Editing a nanobody against a DUF2267 domain-containing protein

Target, a DUF2267 domain-containing protein from Actinomycetes: MDYPTFLAAVRERGHYDRAEAERVTTAVVGTLGDRLAPGTAGNLADQLPAELSETLNDARALPRDWGVREFVHHVAETTGDDERTAEAHTRTVLSVLAQQIGGGELDKTLSQLPSGYADLFGVAELR

Starting nanobody, numbered sequentially along the chain: EVQLVESGGGLVQPGGSLRLSCAASGRTDNIFVMAWYRQAPGKGRELVAGITRRGITYYADSVKGRFTISRDNAKNTLYLQMNSLRPEDTAVYYCVARGMVRSSSGGLSLIVRTYWGQGTLVTVSS

Co-folded model of the target and the binder:
């Protein structure tokens, strides 16, 4: 899937305009890159549009030991939204991402994360 | 672009205190987090403390209760107050900022970019 198609899916799912979809996508993907081990982030990035790969691989400024609440908090600080809105952003972007990557790579990614992350990725919806 | 200049490093005895400063300049309006990293001899860089745009702070376990990160938004300056210093705190300390910018590589995609200062040496020694 190319980047414009990815953003269109985010726009539709989140009811965003183009600029907001781009900002929200970059914030969530950047936060995901901060949370994941470099090898896992790199493998995930290989299945994503190059524009998202750059953001996913460039993160490393913050601690990586986050549960779901801390993850959402970092998204909120990146976007400037409150935490409830940031949680919606997170669910929207991660659900689109989960639909675009192979099930094996999604499983590897989730295996490195606390169980609450599966809900953020919308795993039940994929079935 | 963002430029970061650290100051305040030096030699201090165990148990002593030191305050690091980092002046940020350039296009700072898109910065969403600032942080201090350190690198001890023979080791990799590690996060010491971070502060977000809304003022939420984070600390490495090894410095909690001893170090305080703060920011003066009017001066675009980041601080690290280091108390109860130990020899293991000896390192080069780096100021770090992260922001959202447009990529210069085709498409003008929005990306996260990380900026690093030059570092300031802190030595804790009897």
């Amino acid at each position: 899937m190319d980047y414009p198609t990815f953003l269109a899916a985010v726009r539709e799912r989140g009811h965003y305009d183009r600029a907001e979809a781009e900002r929200v996508t970059t914030a969530v993907v950047g936060t995901l890159g901060d949370r994941l081990a470099p090898g896992t982030a790199g493998n995930l990035a290989d299945q994503l549009p190059a524009e998202l790969s750059e953001t996913l691989n460039d993160a490393r400024a913050l601690p990586r030991d986050w549960g779901v609440r801390e993850f959402v908090h970092h998204v909120a600080e990146t976007t400037g939204d409150d935490e409830r809105t940031a949680e919606a952003h997170t669910r929207t972007v991660l659900s689109v991402l989960a639909q675009q990557i192979g099930g094996g790579e999604l499983d590897k990614t989730l295996s490195q994360l606390p169980s609450g992350y599966a809900d953020l990725f919308g795993v039940a919806e994929l079935r | 672009e963002v430029q970061l200049v650290e100051s305040g490093g030096g030699l201090v005895q165990p148990g002593g205190s030191l305050r690091l400063s980092c002046a940020a300049s350039g296009r700072t309006d898109n910065i969403f987090v600032m942080a201090w990293y350190r690198q001890a001899p023979g080791k990799g860089r590690e996060l010491v403390a971070g502060i977000t745009r809304r003022g939420i702070t984070y600390y490495a376990d090894s410095v909690k209760g001893r170090f305080t990160i703060s920011r003066d938004n009017a001066k675009n300056t980041l601080y690290l107050q280091m108390n109860s210093l130990r020899p293991e705190d000896t390192a080069v300390y780096y100021c770090v900022a992260r922001g959202m910018v447009r990529s210069s590589s085709g498409g003008l995609s929005l990306i996260v970019r990380t900026y690093w200062g030059q570092g300031t040496l802190v030595t804790v020694s009897s």

All structures and outcomes here are computed predictions, and none has been tested by experiment.

1. The first edit is histidine in place of Arg98 in the binder's CDR3. The arginine forms a salt bridge with target Asp34 and lies against target Ala59 and Ala61. The edit yields a binder predicted to grip the target far less firmly than its parent, the starting design. No reliable pose emerges, but a short, mostly neutral histidine probably cannot stand in for a long cation beside Asp34. Arg98 stays.

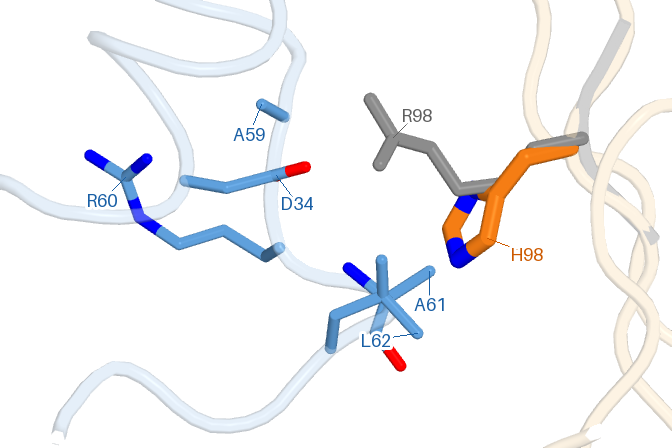
Histidine (orange) in place of Arg98 (gray), overlaid on the parent's pose, with target Asp34 and Ala59 to Leu62 in blue. Dashes in these pictures mark polar contacts in a single prediction; only those that persist from model to model count as bonds in the text.

2. This step puts tyrosine in place of Arg53 in CDR2, where the arginine only grazes target Glu77 and Thr78. With this edit, predicted binding weakens. The variant's placement is uncertain, so it is only a guess that losing a positive charge near Glu77, or adding a bulky ring, is responsible. The parent is kept.

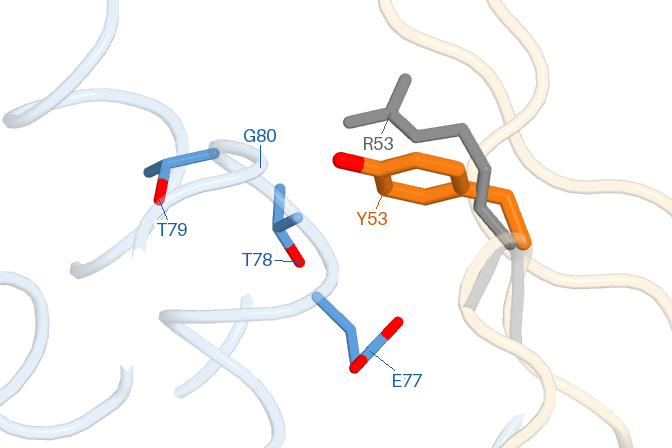
Tyrosine in place of Arg53, overlaid on the parent's pose near target Glu77 to Gly80.

3. Next is leucine in place of Val112, a CDR3 residue resting on target Thr55. Once this edit is made, binding is expected to increase relative to the parent. Leu112 keeps Thr55 and also reaches target Thr26 and Gly30, suggesting that the longer side chain better fills the space between two helices. Binder Met100 gains contact with target Arg23, while binder Ser109 and Ile111 let go of target Glu51 and Glu54. This variant becomes the parent.

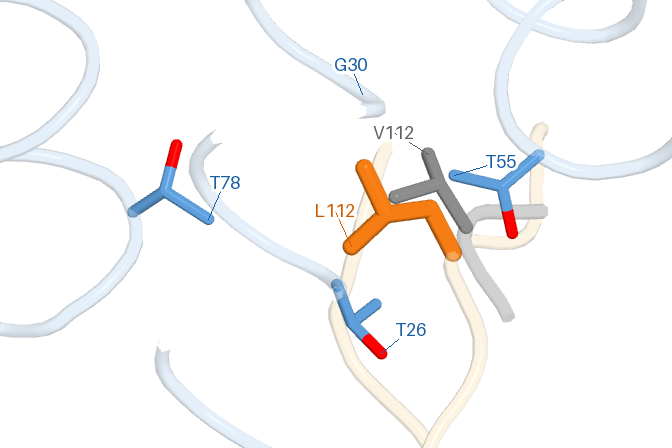
Leucine in place of Val112, with target Thr26, Gly30, Thr55 and Thr78.

4. Four edits come together: serine in place of Val33, arginine in place of Tyr58 and of Met100, and phenylalanine in place of Leu110. Val33 touches target Leu62, and Tyr58 lies against target Leu62, Pro63 and His74, hydrogen bonding to the last. Met100 contacts target Arg23 and Ala27, while Leu110 touches Arg23 and bonds through its backbone to target Thr26. The predicted effect on binding is strongly negative. There is no dependable pose, and although disturbing several packing residues is a plausible cause, no single edit can be blamed. All are dropped.

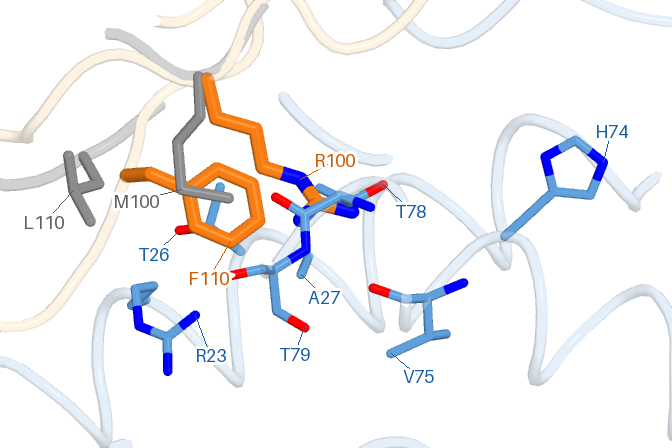
Phenylalanine in place of Leu110 and arginine in place of Met100, overlaid on the parent's pose, with target residues including Arg23, Thr26 and Ala27.

5. This step combines arginine in place of Tyr58, tyrosine in place of Met100 and of Leu108, and lysine in place of Ser109. Tyr58 and Met100 have the contacts just described, Leu108 has no lasting partner, and Ser109 brushes target Glu22. Following these edits, the nanobody is predicted to bind much less tightly. Its pose is unresolved. Both this set and the previous one replace Tyr58 and Met100, which casts suspicion on those positions without isolating either. The parent stands.

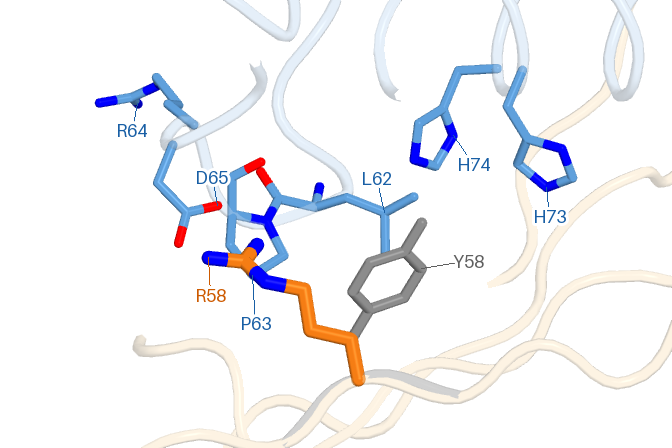
Arginine in place of Tyr58, overlaid on the parent's pose near target Leu62 to Asp65, His73 and His74.

6. Phenylalanine in place of Tyr58 removes just the hydroxyl from the CDR2 residue that meets target Leu62, Pro63 and His74. It yields a binder predicted to grip about as firmly as the parent. Phe58 only skims target Arg64 and His74, so the tyrosine's hydrogen bond and close packing appear to contribute little here. Tyr58 is retained.

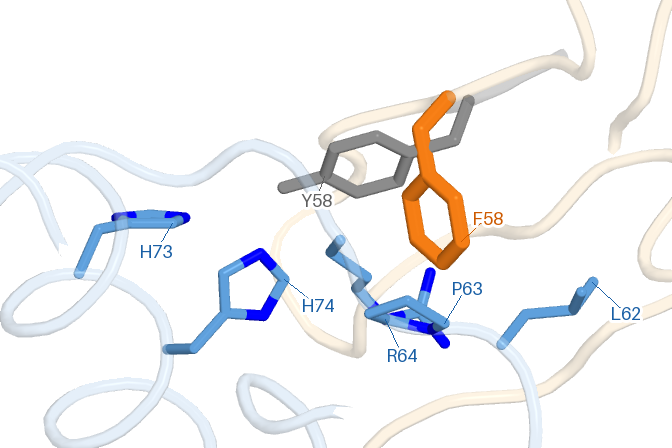
Phenylalanine in place of Tyr58, with target Leu62 to Arg64, His73 and His74.

7. Here the edits are arginine in place of Tyr58, tyrosine in place of Met100, proline in place of Arg102 and lysine in place of Ser109. Arg102 has no consistent contact in this parent, while Tyr58, Met100 and Ser109 sit by target His74, Arg23 and Glu22, respectively. With these edits, modelled binding weakens sharply. No trustworthy pose is available, but the three edits shared with step 5 may be enough to explain both losses. None is kept.

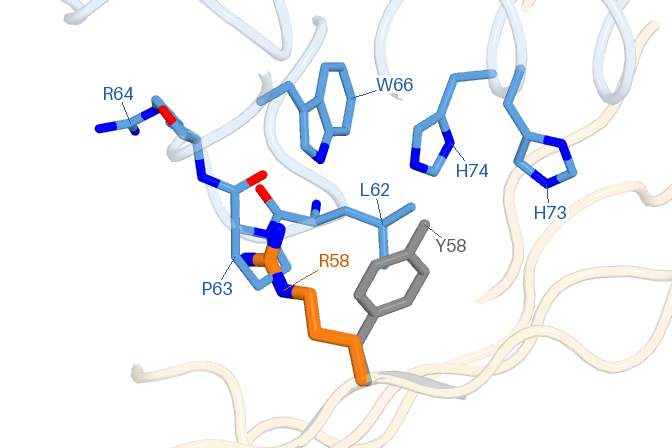
Arginine in place of Tyr58, overlaid on the parent's pose near target Leu62 to Arg64, Trp66, His73 and His74.

8. The edit is glycine in place of Leu108, a CDR3 residue with no persistent target contact. Once glycine is there, binding is expected to increase over the parent. Gly108 has no stable partner either, so contacts do not explain the gain. Glycine may let the loop turn more easily, or simply remove an unused hydrophobic side chain. Gly108 is carried forward.

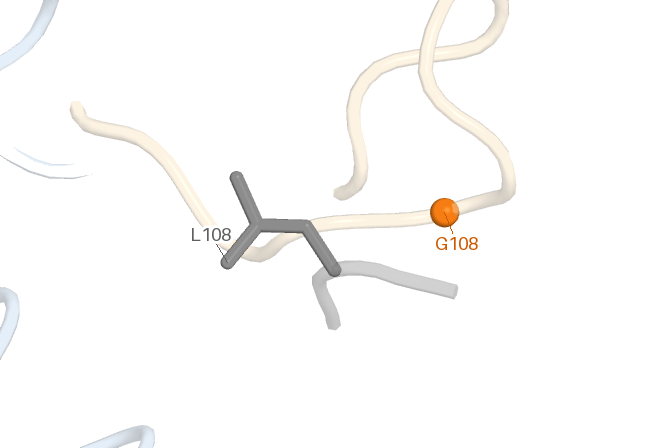
Glycine in place of Leu108, with the parent overlaid on the variant's pose and no target residue close enough to draw.

9. Now comes lysine in place of Arg98, which in this parent pairs with target Asp34 and hydrogen bonds to the backbone of target Ala59. The effect on computed binding is negative. Lys98 keeps both interactions and touches target Asp58, and binder Leu47 gains contact with target Ala61, so the contacts offer no clear reason. Arginine's broad guanidinium group may give better bonding geometry in this setting. The parent keeps Arg98.

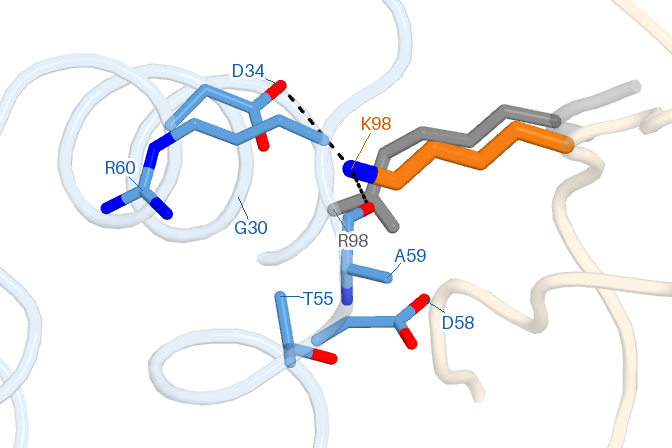
Lysine in place of Arg98, with target residues including Asp34, Asp58 and Ala59.

10. This step puts leucine in place of Arg54 in CDR2. The arginine lies along target Glu77, bonds to it through its own backbone, and hydrogen bonds to the target backbone at Gly80 and Asp81. Following the edit, the nanobody is predicted to bind less tightly. Leu54 finds no lasting partner, and binder Val33 and Tyr37 lose contacts along target Arg60 to Leu62. A side chain with no hydrogen bond donors probably cannot anchor this edge of the interface. The edit is discarded.

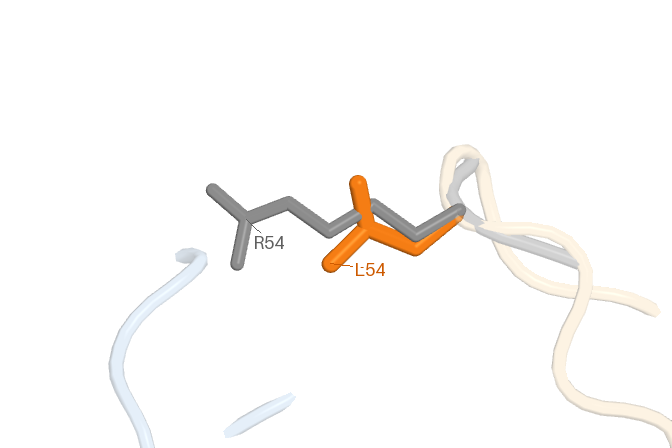
Leucine in place of Arg54, with the parent overlaid on the variant's pose and no target residue within drawing range.

11. Asparagine in place of Thr52 changes a CDR2 residue that both touches and hydrogen bonds to target Glu77. It yields a binder expected to grip less firmly than the parent. Asn52 hardly meets Glu77, binder Arg53 loses its backbone bond to that residue, and binder Val33 and Tyr37 lose links to target Leu62 and Arg60. The compact threonine seems to seat the loop better, and it stays.

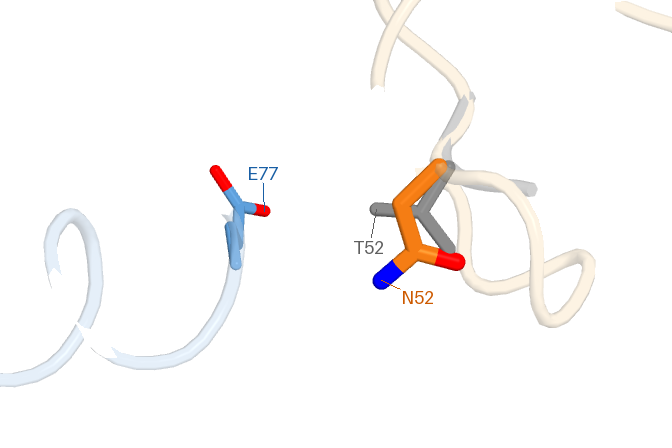
Asparagine in place of Thr52 beside target Glu77, with the parent overlaid on the variant's pose.

12. Next is leucine in place of Phe32, the CDR1 ring that rests on target Thr78. With this edit, predicted binding weakens greatly. Leu32 makes only glancing contact with Thr78, binder Arg53 loses its backbone bond to target Glu77, and binder Leu110 no longer packs against target Thr26. The broad, flat ring likely provides support that a smaller aliphatic group cannot. Phe32 remains.

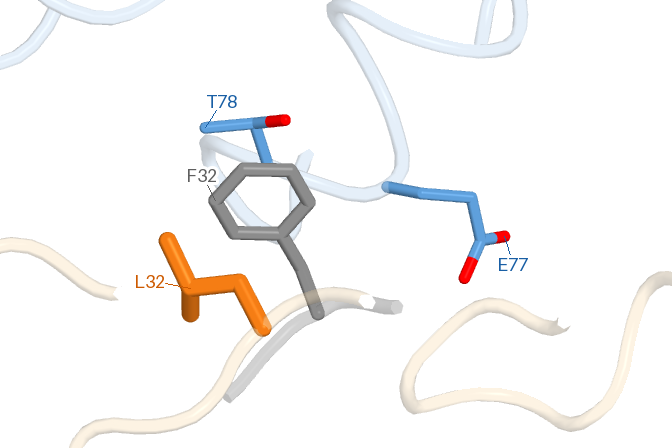
Leucine in place of Phe32, with target Glu77 and Thr78.

13. This set has serine in place of Ile56, lysine in place of Arg98, serine in place of Gly106 and isoleucine in place of Leu112. Ile56 touches target His73, Arg98 holds target Asp34 and Ala59, Gly106 has no regular partner, and Leu112 contacts target Thr26, Gly30, Thr55 and Thr78. Once all four are made, binding is expected to increase relative to the parent. Ser56 hydrogen bonds to His73, and Lys98 now forms salt bridges with both Asp34 and target Asp58. Ile112 touches Thr26 and Thr55, adding a backbone bond to the latter, while Ser106 stays free. Binder Arg54 also gains a salt bridge with target Glu77 and a bond to the backbone of target Ala76. The richer polar network may explain the gain, but no edit can be credited alone, and step 9 suggests that lysine depends on its companions. This variant becomes the parent.

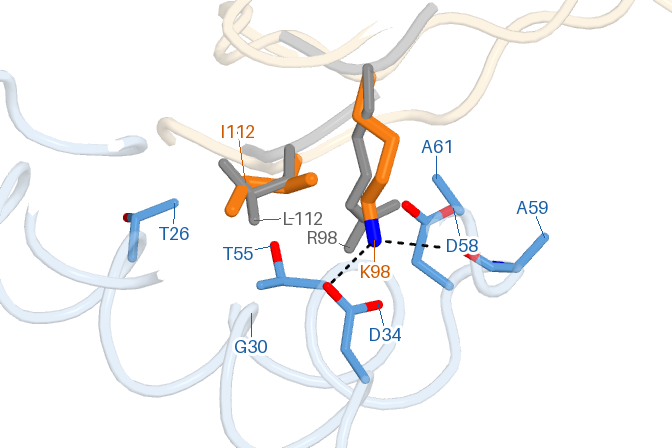
Isoleucine in place of Leu112 and lysine in place of Arg98, with target residues including Thr26, Asp34, Thr55 and Asp58.

14. Tyrosine in place of Lys98 replaces the residue that bridges target Asp34 and Asp58 and contacts target Ala59 and Ala61. The modelled effect on binding is strongly negative. Tyr98 merely leans on target Arg60, and binder Arg53 and Arg54 lose hydrogen bonds around target Glu77 and Thr78, though binder Ser106 gains one to target Glu54. As with histidine, the likely problem is the missing positive charge at an acidic patch. Lys98 is kept.

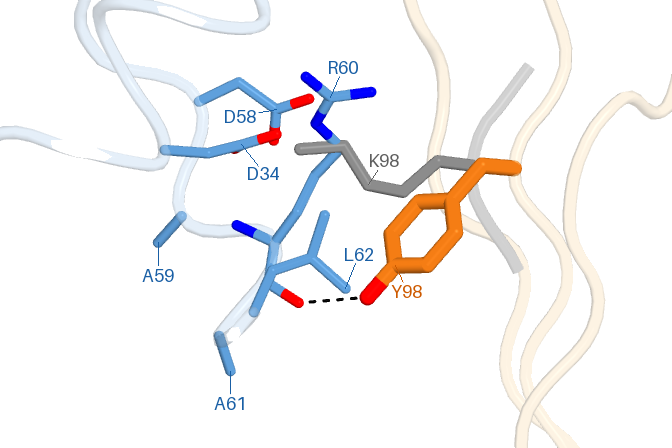
Tyrosine in place of Lys98, with target Asp34 and Asp58 to Leu62.

15. The edits are asparagine in place of Thr52 and of Arg54, lysine in place of Arg113, and arginine in place of Thr114. Thr52 and Arg54 hold target Glu77 and its surroundings, Arg113 pairs with target Glu54, and Thr114 hydrogen bonds to target Asp58 and Ala59. Following these edits, the nanobody is predicted to bind far less tightly. Asn52 keeps the Glu77 bond this time, but Asn54 disengages and Lys113 only brushes Asp58. Arg114 forms salt bridges with target Asp34 and Asp58, yet binder Tyr37 loses contacts with target Arg60 and Ala61, and binder Arg45 approaches the similarly charged Arg60. The losses apparently outweigh the new bridges, and the parent is unchanged.

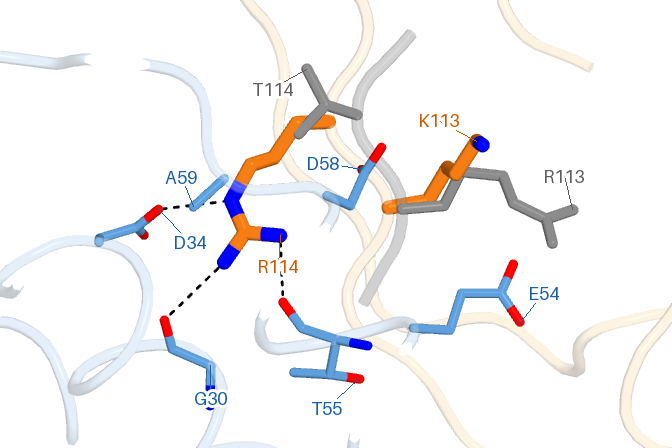
Arginine in place of Thr114 and lysine in place of Arg113, with target residues including Asp34, Glu54 and Asp58.

16. This step puts serine in place of Leu110, which lies across target Glu22, Arg23 and Thr26 and makes backbone hydrogen bonds to Glu22 and Thr26. It yields a binder predicted to grip much less firmly than the parent. Ser110 keeps only the backbone bond to Thr26, and binder Tyr37 and Arg54 lose contacts with target Ala61 and Ala76. Leucine's nonpolar bulk probably holds CDR3 against this helix. The edit is dropped.

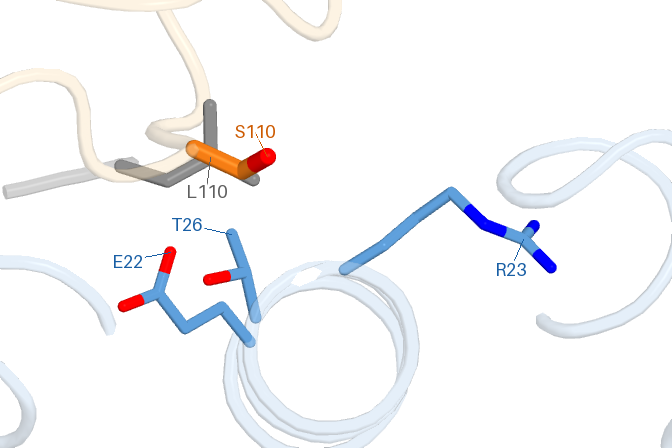
Serine in place of Leu110, with target Glu22, Arg23 and Thr26.

The best design overall comes from step 13 and is predicted to bind far better than the start. It carries Ser56, Lys98, Ser106, Gly108 and Ile112.

Final sequence: EVQLVESGGGLVQPGGSLRLSCAASGRTDNIFVMAWYRQAPGKGRELVAGITRRGSTYYADSVKGRFTISRDNAKNTLYLQMNSLRPEDTAVYYCVAKGMVRSSSSGGSLIIRTYWGQGTLVTVSS

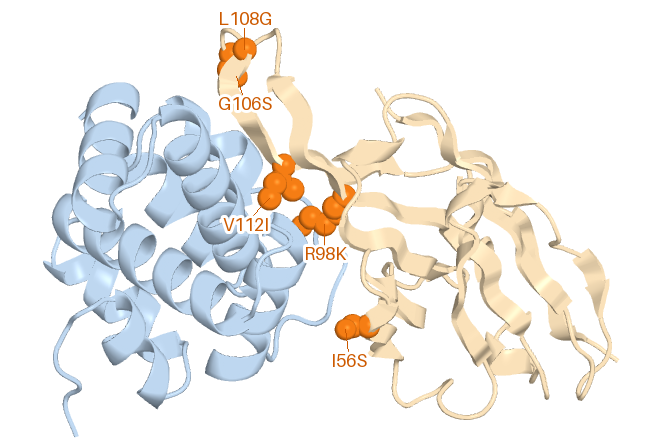
The whole final complex, with the target pale blue, the binder pale orange and side chains that differ from the start as orange spheres.

Against this target, the predictions favor a long, positively charged side chain at binder position 98, facing target Asp34 and Asp58. Arginine does better in the direct comparison, and lysine succeeds only alongside other edits. Around target Glu77 and Thr78, they favor the binder's aromatic Phe32, compact polar Thr52, and arginines at 53 and 54. Around target Thr26 and Thr55, they favor leucine at binder position 110 and an aliphatic residue larger than valine at 112. Glycine suits position 108, and serine at 56 fits beside target His73, though its own contribution is untested. Binder Tyr37 is never edited, but it loses contacts in several variants with weaker predicted binding, so its hold on the target's Arg60 and Ala61 loop looks worth preserving.

The predictions argue against rings at binder positions 53 and 98, smaller side chains at 32 and 110, and giving up the hydrogen bonds of Arg54. They also disfavor every set that combines arginine at 58 with a replacement for Met100, although the hydroxyl of Tyr58 appears dispensable.